The binder, a nanobody (VHH), covers a largely acidic surface on a NUDIX hydrolase from Clostridiaceae, formed by a helix and the neighbouring strand and loops. All structures and outcomes described here come from computation, and no affinity has been measured.

Target sequence: MNITFFDLGSISDDDFDYVFIFALYDNKWVFVREKGKDTWEMPVGHKEKNENVYEAAARELFEETGAIGFNLEAICDYSVTIEDRTTYGRLFYADIKELGKLPESEIEEVKLFTKAPDNLTYPKVHNVLFERLMEYLSKR

Starting nanobody: QVQLQESGGGLVQAGGSLRLSCAVSGIKFNKSFNYWYRQAPGKQRELVAIIPPNGNIWYADSAKGRFTISRDNTKNTVYLQMDNLKPEDTAVYYCNARQKPNRYWGQGTQVTVSS

Backbone model:
């Protein structure tokens, strides 16, 4: 597994596979757990055809957490390469102001953590992206 | 077979109102997320509003206070009430339904707002 970072805007909007969102609410990180799973992950999802990448992030954040009021900030572009398959994403930071009721969906639970839980769905991807976010936040 | 059919578009003067409808068939409507998007010429599709199976409604900033999304589960229909329309609201409006793992798009209805 190889993860590469790019300056924001380096990847064409039509080439994104994913939006990945680190969301903060009440000074705690927002994690989601899918129905039938016992692992936690960040809100993440696919961009729709012809959808703006920022709009995709806002949509996924609402769909998976129920957040209805938030500030959303794009951080950087990234790639994940496993063997010879590469996917592209944009990393976002969300400051949630109003967290509404979780919509009925594939998400079983939304939970707030002061630190990432031990049982992450994708711990390597999560940890690398989180380190990049922390670096970004320390310099702004 | 899943079908989404928009209607209710047309030409309207600035300050006027339109109500769009989206008839949905072929999915469990009461278990789906429903959306309105719009696309102006030369622009990407813009998300306007989201109505989930249950819970809160989400609106884009451009829609807040002027547009209202609603659903009627007895008619399997999603609505977009658009009030105080402006020329910049001119676009093709698309409904979309999500029932994981799939999303389904309508063919769109034209809204044209004249000054």
């Amino acid at each position: 597994m190889n993860i590469t970072f790019f300056d924001l805007g380096s990847i064409s909007d039509d080439d994104f596979d994913y939006v990945f969102i680190f969301a903060l609410y009440d000074n705690k990180w927002v994690f989601v757990r899918e129905k039938g799973k016992d692992t936690w992950e960040m809100p993440v999802g696919h961009k729709e055809k012809n959808e703006n990448v920022y709009e995709a992030a806002a949509r996924e954040l609402f769909e998976e957490t129920g957040a209805i009021g938030f500030n959303l900030e794009a951080i950087c572009d990234y790639s994940v390469t496993i063997e010879d398959r590469t996917t592209y994403g944009r990393l976002f930071y969300a400051d949630i102001k109003e967290l509404g009721k979780l919509p009925e969906s594939e998400i079983e639970e939304v939970k707030l953590f002061t630190k990432a839980p031990d049982n992450l769905t994708y711990p390597k991807v999560h940890n690398v992206l989180f380190e990049r976010l922390m670096e970004y936040l320390s310099k702004r | 077979q899943v079908q989404l059919q928009e209607s209710g578009g047309g030409l309207v003067q600035a300050g006027g109102s339109l109500r769009l409808s989206c008839a949905v068939s072929g999915i469990k409507f009461n278990k789906s997320f429903n959306y309105w998007y719009r696309q102006a010429p030369g622009k990407q599709r813009e998300l306007v509003a989201i109505i989930p199976p249950n819970g809160n409604i989400w609106y884009a900033d451009s829609a807040k206070g002027r547009f209202t999304i609603s659903r009627d589960n007895t008619k399997n229909t999603v609505y977009l009430q658009m009030d105080n329309l402006k020329p910049e609201d001119t676009a093709v409006y698309y409904c979309n339904a999500r029932q994981k793992p799939n999303r389904y798009w309508g063919q769109g209805t034209q809204v044209t707002v004249s000054s």

Residues are numbered sequentially along each chain, not by an antibody scheme. The target's helix presents Glu55, Ala58, Arg59, Phe62 and Glu63. Beside it lie Ile68 on a strand, a loop from Lys101 to Glu106, and another loop carrying Glu48. Every substitution is made in the nanobody, on the best design so far, which is initially the starting sequence.

## Step 1: N56K/W58Y/R103Y

In CDR2, Asn56 rests on target Ile68 and hydrogen-bonds to the backbone of target Lys101, while Trp58 covers target Ala58, Phe62 and Ile68. In CDR3, Arg103 forms salt bridges with target Glu48 and Glu63, close to the like charge of target Arg59. Replacing all three is expected to reduce affinity. The variant has no reliable modelled pose, and the loss cannot be assigned to one substitution.

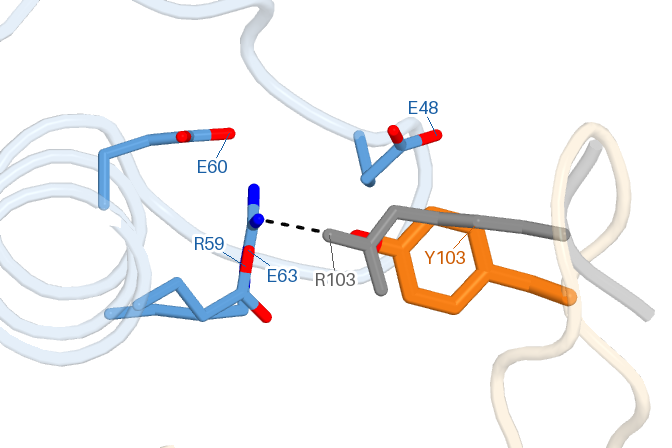
R103Y near target Glu48, Arg59 and Glu63, with the old side chain in gray, the new one in orange and target residues in blue. Dashes in these pictures mark polar contacts in a single prediction; the text goes by what most predictions agree on, which may be fewer bonds.

## Step 2: R103Q

Neutral glutamine replaces binder Arg103, the partner of target Glu48 and Glu63. This is expected to reduce affinity, and the complex is no longer modelled with confidence. Glutamine may offer too little packing to make up for the salt bridges it cannot form.

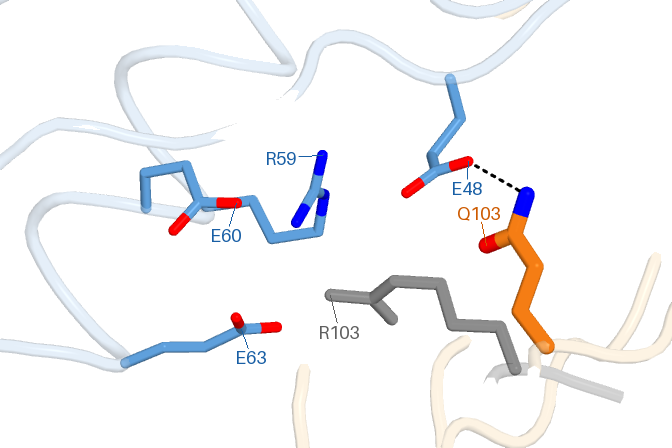
R103Q with target Glu48, Arg59 and Glu63.

## Step 3: F33Y/Y35H/R103Q

R103Q is joined by changes to CDR1 Phe33, which lies against target Glu63, Pro103, Glu104 and Ser105, and Tyr35, which contacts target Arg59 and hydrogen-bonds to Glu63. The combination is expected to reduce affinity, leaving the pose uncertain. R103Q alone does the same, so little is learned about the CDR1 changes.

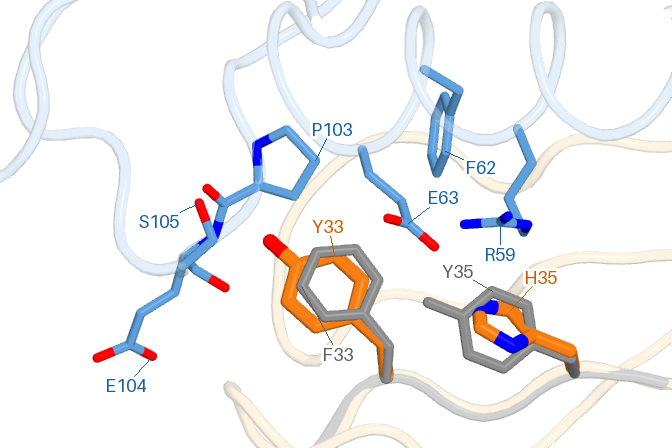
F33Y/Y35H laid onto the earlier design's pose, with target Arg59, Glu63, Pro103 and Glu104.

## Step 4: G55Y

Gly55 in CDR2, which only grazes target Lys101, becomes tyrosine. Affinity is expected to fall, and no dependable pose emerges. So slight a contact does not explain this, although the loop may need glycine's backbone freedom or lack room for a large side chain.

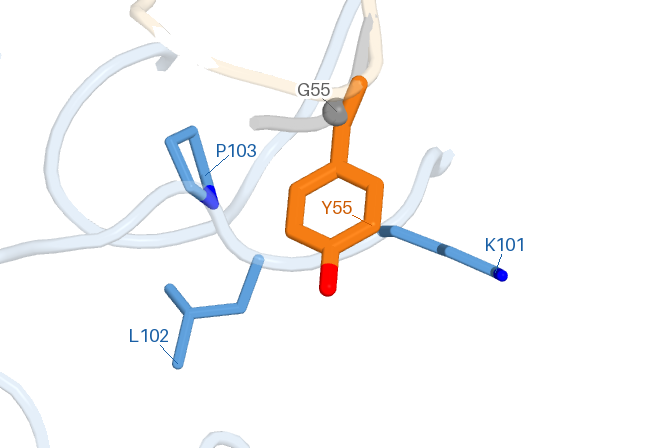
G55Y beside target Lys101, Leu102 and Pro103.

## Step 5: N56P

Proline replaces binder Asn56, which touches target Ile68 and bonds to the Lys101 backbone. The change is expected to reduce affinity, and the binder's placement becomes uncertain. Proline cannot donate that hydrogen bond and restricts the backbone, which may be costly with the rest of the sequence unchanged.

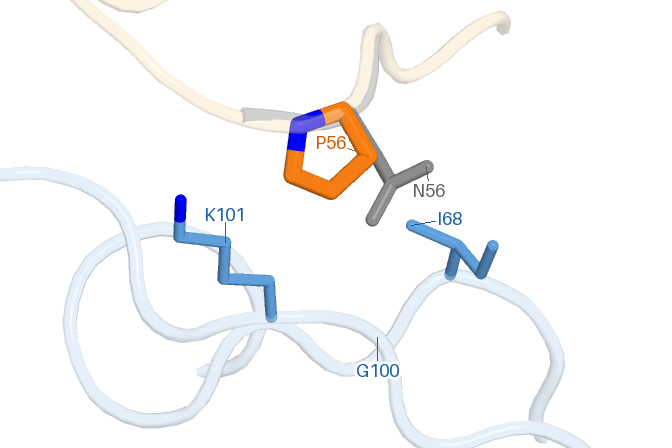
N56P with target Ile68, Gly100 and Lys101.

## Step 6: I50V/N54E/G55F

In CDR2, Ile50 sits on target Arg59 and Phe62, Asn54 hydrogen-bonds to the backbone of target Glu104, and Gly55 brushes target Lys101. Together these substitutions are expected to reduce affinity, and no convincing complex results. Lost packing, a new acid near target Glu104 and a second bulky replacement for the glycine are all possible causes.

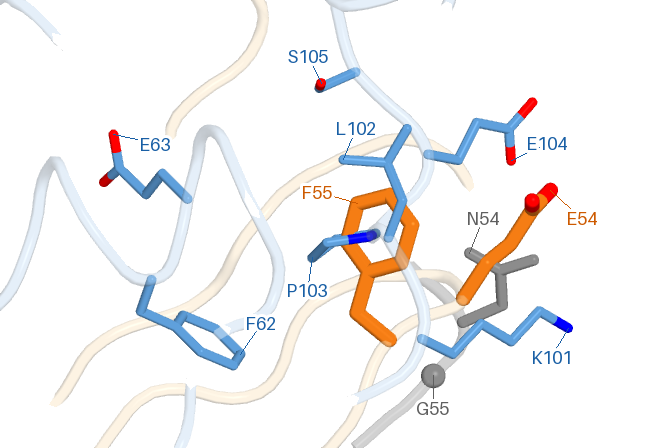
N54E/G55F laid onto the earlier design's pose, with target Phe62 and the Lys101 to Ser105 segment.

## Step 7: R98F/K100G/R103Q

Three positive charges leave CDR3: Arg98, paired with target Glu63 and Glu106; Lys100, resting on target Glu106; and Arg103, paired with target Glu48 and Glu63. Their removal is expected to reduce affinity, with no trustworthy pose. Poorer charge matching is plausible, but R103Q could account for the result by itself.

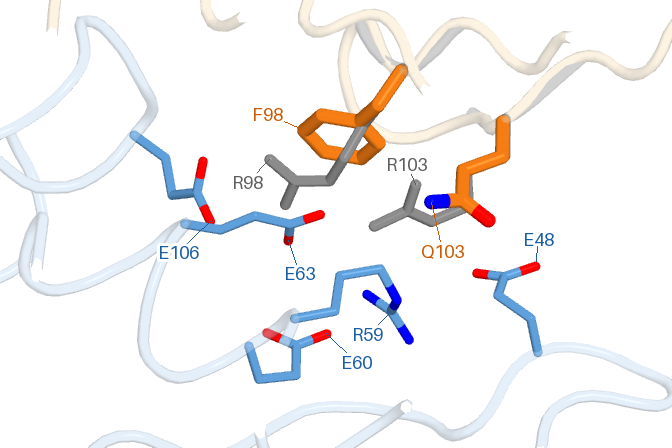
R98F/R103Q laid onto the earlier design's pose, with target Glu48, Arg59, Glu63 and Glu106.

## Step 8: F29V/F33Y/P52A

Binder Phe29 has no persistent target contact, Phe33 lies on target Glu63 and the Pro103 to Ser105 segment, and Pro52 touches target Phe62 and Pro103. This set is expected to leave affinity about the same and is not carried forward.

Binder Tyr33 gains a hydrogen bond to the target Glu104 backbone, Ala52 keeps both of the proline's partners, and Val29 stays off the interface. Binder Asn54 and Asn56 add contacts with target Pro103 and Phe62, respectively. However, binder Lys31 loses its salt bridge to target Glu104, and Tyr37 its hydrogen bond to target Arg59, so gains and losses may cancel.

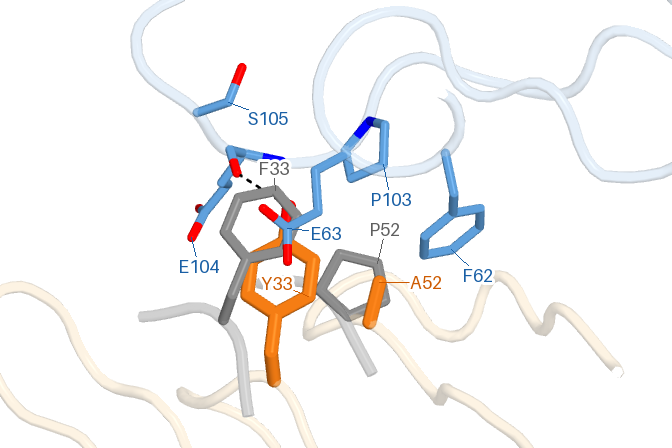
F33Y/P52A with target Phe62, Glu63, Pro103 and Glu104.

## Step 9: F33V/N56D/I57F

These substitutions affect binder Phe33, between target Glu63 and Pro103; Asn56, bonded to the target Lys101 backbone; and Ile57, in marginal contact with target Ile68. They are expected to reduce affinity, and the pose is unresolved. Valine may be too small to bridge the target's helix and loop, though its effect is not isolated.

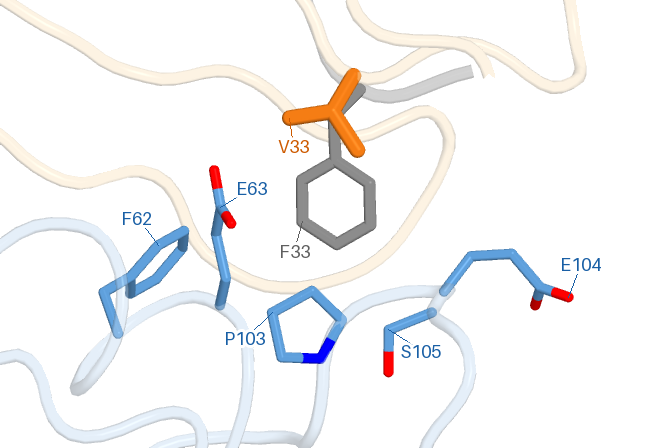
F33V with target Glu63, Pro103, Glu104 and Ser105.

## Step 10: F33A/Y35F/G55R

Binder Phe33 gives up the ring lying on target Pro103, Tyr35 loses the hydroxyl bonded to target Glu63, and Gly55 gains a long side chain near target Lys101. Affinity is expected to drop, and no pose is well supported. The result fits a need for a ring at 33, the hydroxyl at 35 or glycine at 55, without distinguishing among them.

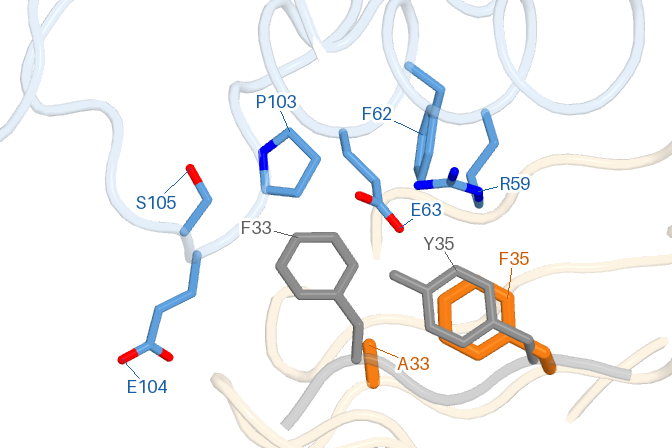
F33A/Y35F with target Arg59, Glu63 and Pro103.

## Step 11: R103E

Binder Arg103, paired with target Glu48 and Glu63, becomes glutamate. The charge reversal is expected to reduce affinity and yields no reliable complex. Repulsion from those glutamates probably outweighs any attraction to target Arg59.

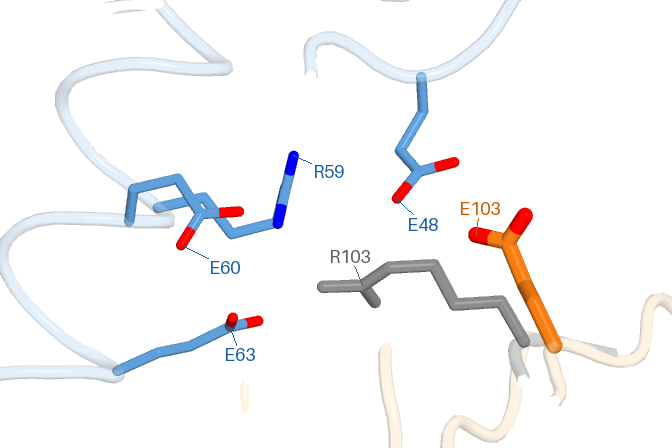
R103E among target Glu48, Arg59, Glu60 and Glu63.

## Step 12: W58Y/R98F/R103Q

Binder Trp58, over target Ala58, Phe62 and Ile68, is changed along with Arg98 and Arg103, which both pair with target Glu63. This variant is expected to reduce affinity, and its placement is uncertain. The presence of R103Q again prevents a judgement on the other substitutions.

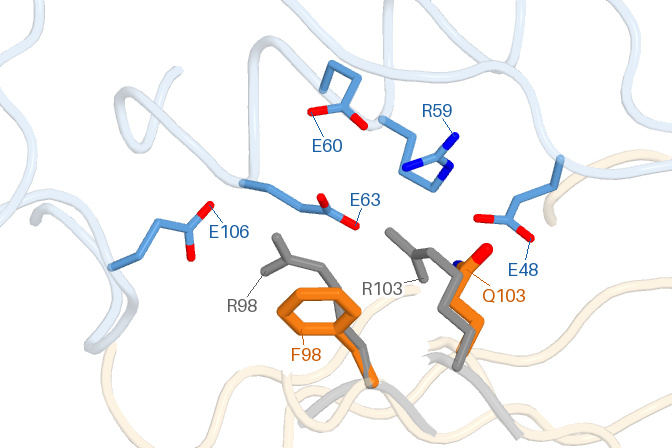
R98F/R103Q laid onto the earlier design's pose, with target Glu48, Glu63 and Glu106.

## Step 13: I50F

Phenylalanine replaces binder Ile50, which lies against target Arg59 and Phe62. It is expected to reduce affinity, with no credible pose. The rigid ring may not fit the space that isoleucine fills against the helix.

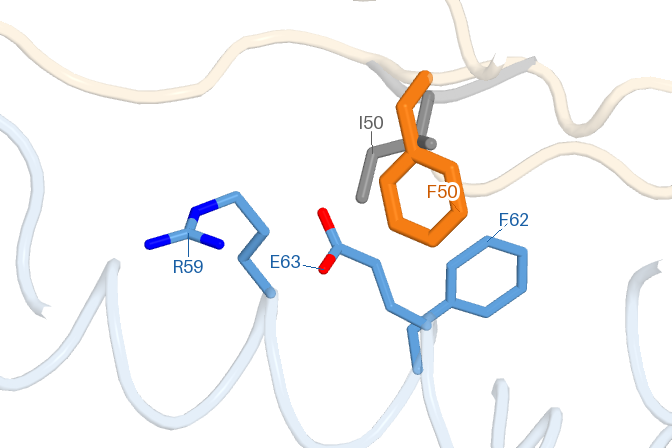
I50F laid onto the earlier design's pose, with target Arg59, Phe62 and Glu63.

## Step 14: N102D

Asn102 in CDR3, which makes no lasting target contact, becomes aspartate. Affinity is expected to stay about the same, and the change is not kept. Binder Tyr37 stops packing against target Glu51, but the aspartate itself remains clear of the target, which probably explains why its charge is tolerated.

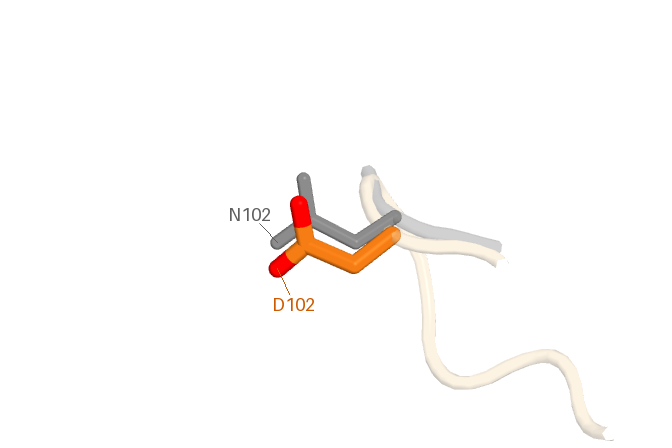
N102D, with no target residue close enough to be drawn.

## Step 15: P52A/N56P/R103Y

Binder Pro52 touches target Phe62 and Pro103, Asn56 contacts target Ile68 and the Lys101 backbone, and Arg103 pairs with target Glu48 and Glu63. Changing them together is expected to enhance affinity greatly, and this variant becomes the best design so far.

Binder Pro56 now nestles against target Phe62, Lys101 and Pro103, while Ala52 touches only Pro103. Binder Tyr103 leans on target Glu48, giving up the salt bridges but also the like-charge approach to target Arg59. Binder Asn54 gains a hydrogen bond to the target Leu102 backbone and packs against Pro103, and Leu47 gains a backbone hydrogen bond to target Glu55. Binder Tyr37 loses its contacts with target Glu51.

N56P alone is unfavorable, and the other two have appeared only in neutral or unfavorable sets, so the substitutions probably cooperate. Shrinking position 52 may let Pro56 settle onto target Phe62, but no variant isolates that pair.

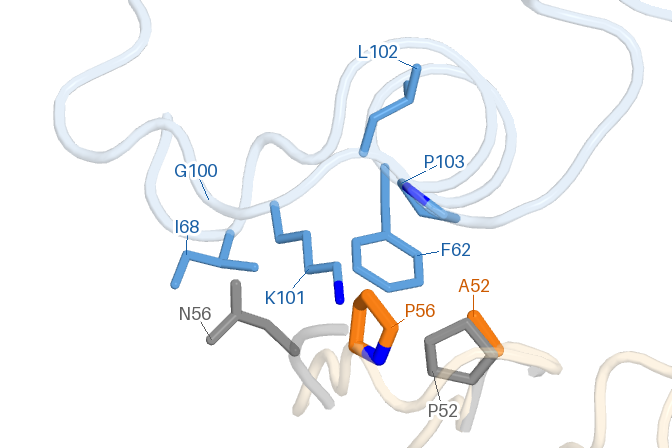
P52A/N56P with target Phe62, Ile68, Lys101 and Pro103.

## Step 16: W58F

Binder Trp58, now covering target Phe62, Ile68 and Phe70, becomes phenylalanine. This is expected to make little difference to affinity, and tryptophan is retained. The smaller ring reaches the same residues, suggesting that this hydrophobic patch does not specifically need an indole.

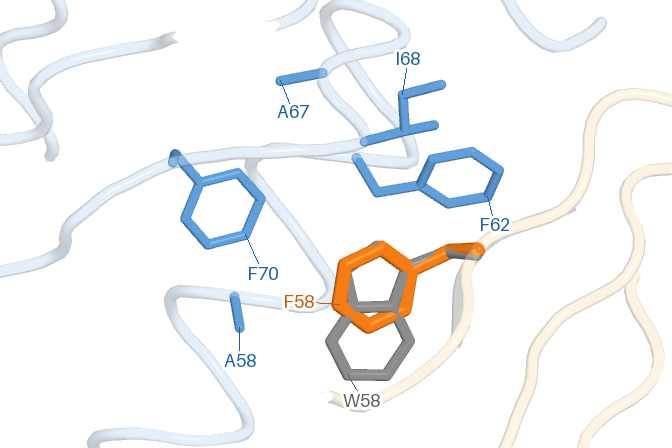
W58F with target Phe62, Ile68 and Phe70.

## Step 17: P56K

Lysine replaces binder Pro56, which lies against target Phe62, Lys101 and Pro103. The substitution is expected to reduce affinity sharply, and the binder can no longer be placed with confidence. Lysine probably sacrifices the compact nonpolar fit and loop rigidity, while bringing positive charge near target Lys101.

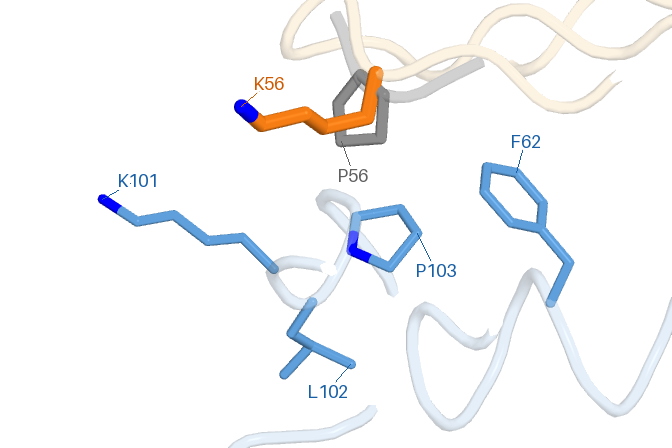
P56K with target Phe62, Lys101 and Pro103.

## Step 18: F33Y

Binder Phe33, against target Glu63, Pro103, Glu104 and Ser105, gains a hydroxyl. This is expected to enhance affinity, and the substitution is kept. Tyr33 retains all those partners except Ser105 and hydrogen-bonds to the target Glu104 backbone. Binder Lys64 also gains a hydrogen bond to the target Ile68 backbone. Adding a polar bond while keeping the ring is the likely benefit. The same Tyr33 bond brings no net gain in step 8, where the surrounding sequence differs.

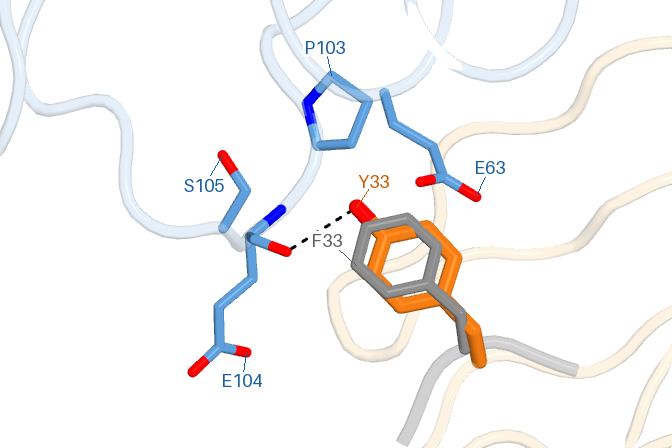
F33Y with target Glu63, Pro103, Glu104 and Ser105.

## The resulting design

The best design overall carries F33Y/P52A/N56P/R103Y. Its interface is modelled with confidence, and its predicted affinity is far above that of the starting nanobody.

Final nanobody: QVQLQESGGGLVQAGGSLRLSCAVSGIKFNKSYNYWYRQAPGKQRELVAIIAPNGPIWYADSAKGRFTISRDNTKNTVYLQMDNLKPEDTAVYYCNARQKPNYYWGQGTQVTVSS

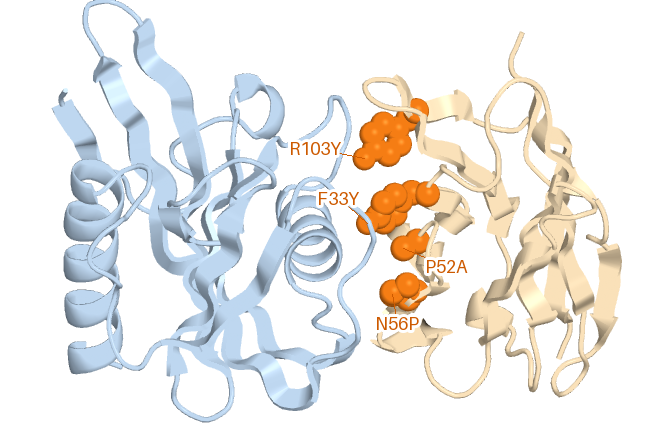
The final complex, with the target in pale blue, the binder in pale orange and side chains that differ from the start as orange spheres.

## What the target asks of a binder

The predictions favor close nonpolar packing on target Phe62, Ile68, Phe70 and Pro103. In the binder, this comes from isoleucine at 50, tryptophan or phenylalanine at 58, and proline at 56, the last favored only when introduced with Ala52 and Tyr103.

Around that patch, they favor neutral hydrogen-bond donors. Binder Tyr33 and Asn54 engage the backbone of the target's Leu102 to Glu104 segment, and Tyr35 bonds to target Glu63. At the acidic edge, binder Arg98 and Lys100 finally pair with target Glu48 and Glu106, respectively, although neither is tested alone. Binder position 103 need not be charged, since tyrosine serves in the final combination.

The predictions disfavor phenylalanine at binder position 50, tyrosine in place of Gly55, lysine at 56, and glutamine or glutamate at 103. Small residues at 33 also look unfavorable, though they are tested only alongside other changes.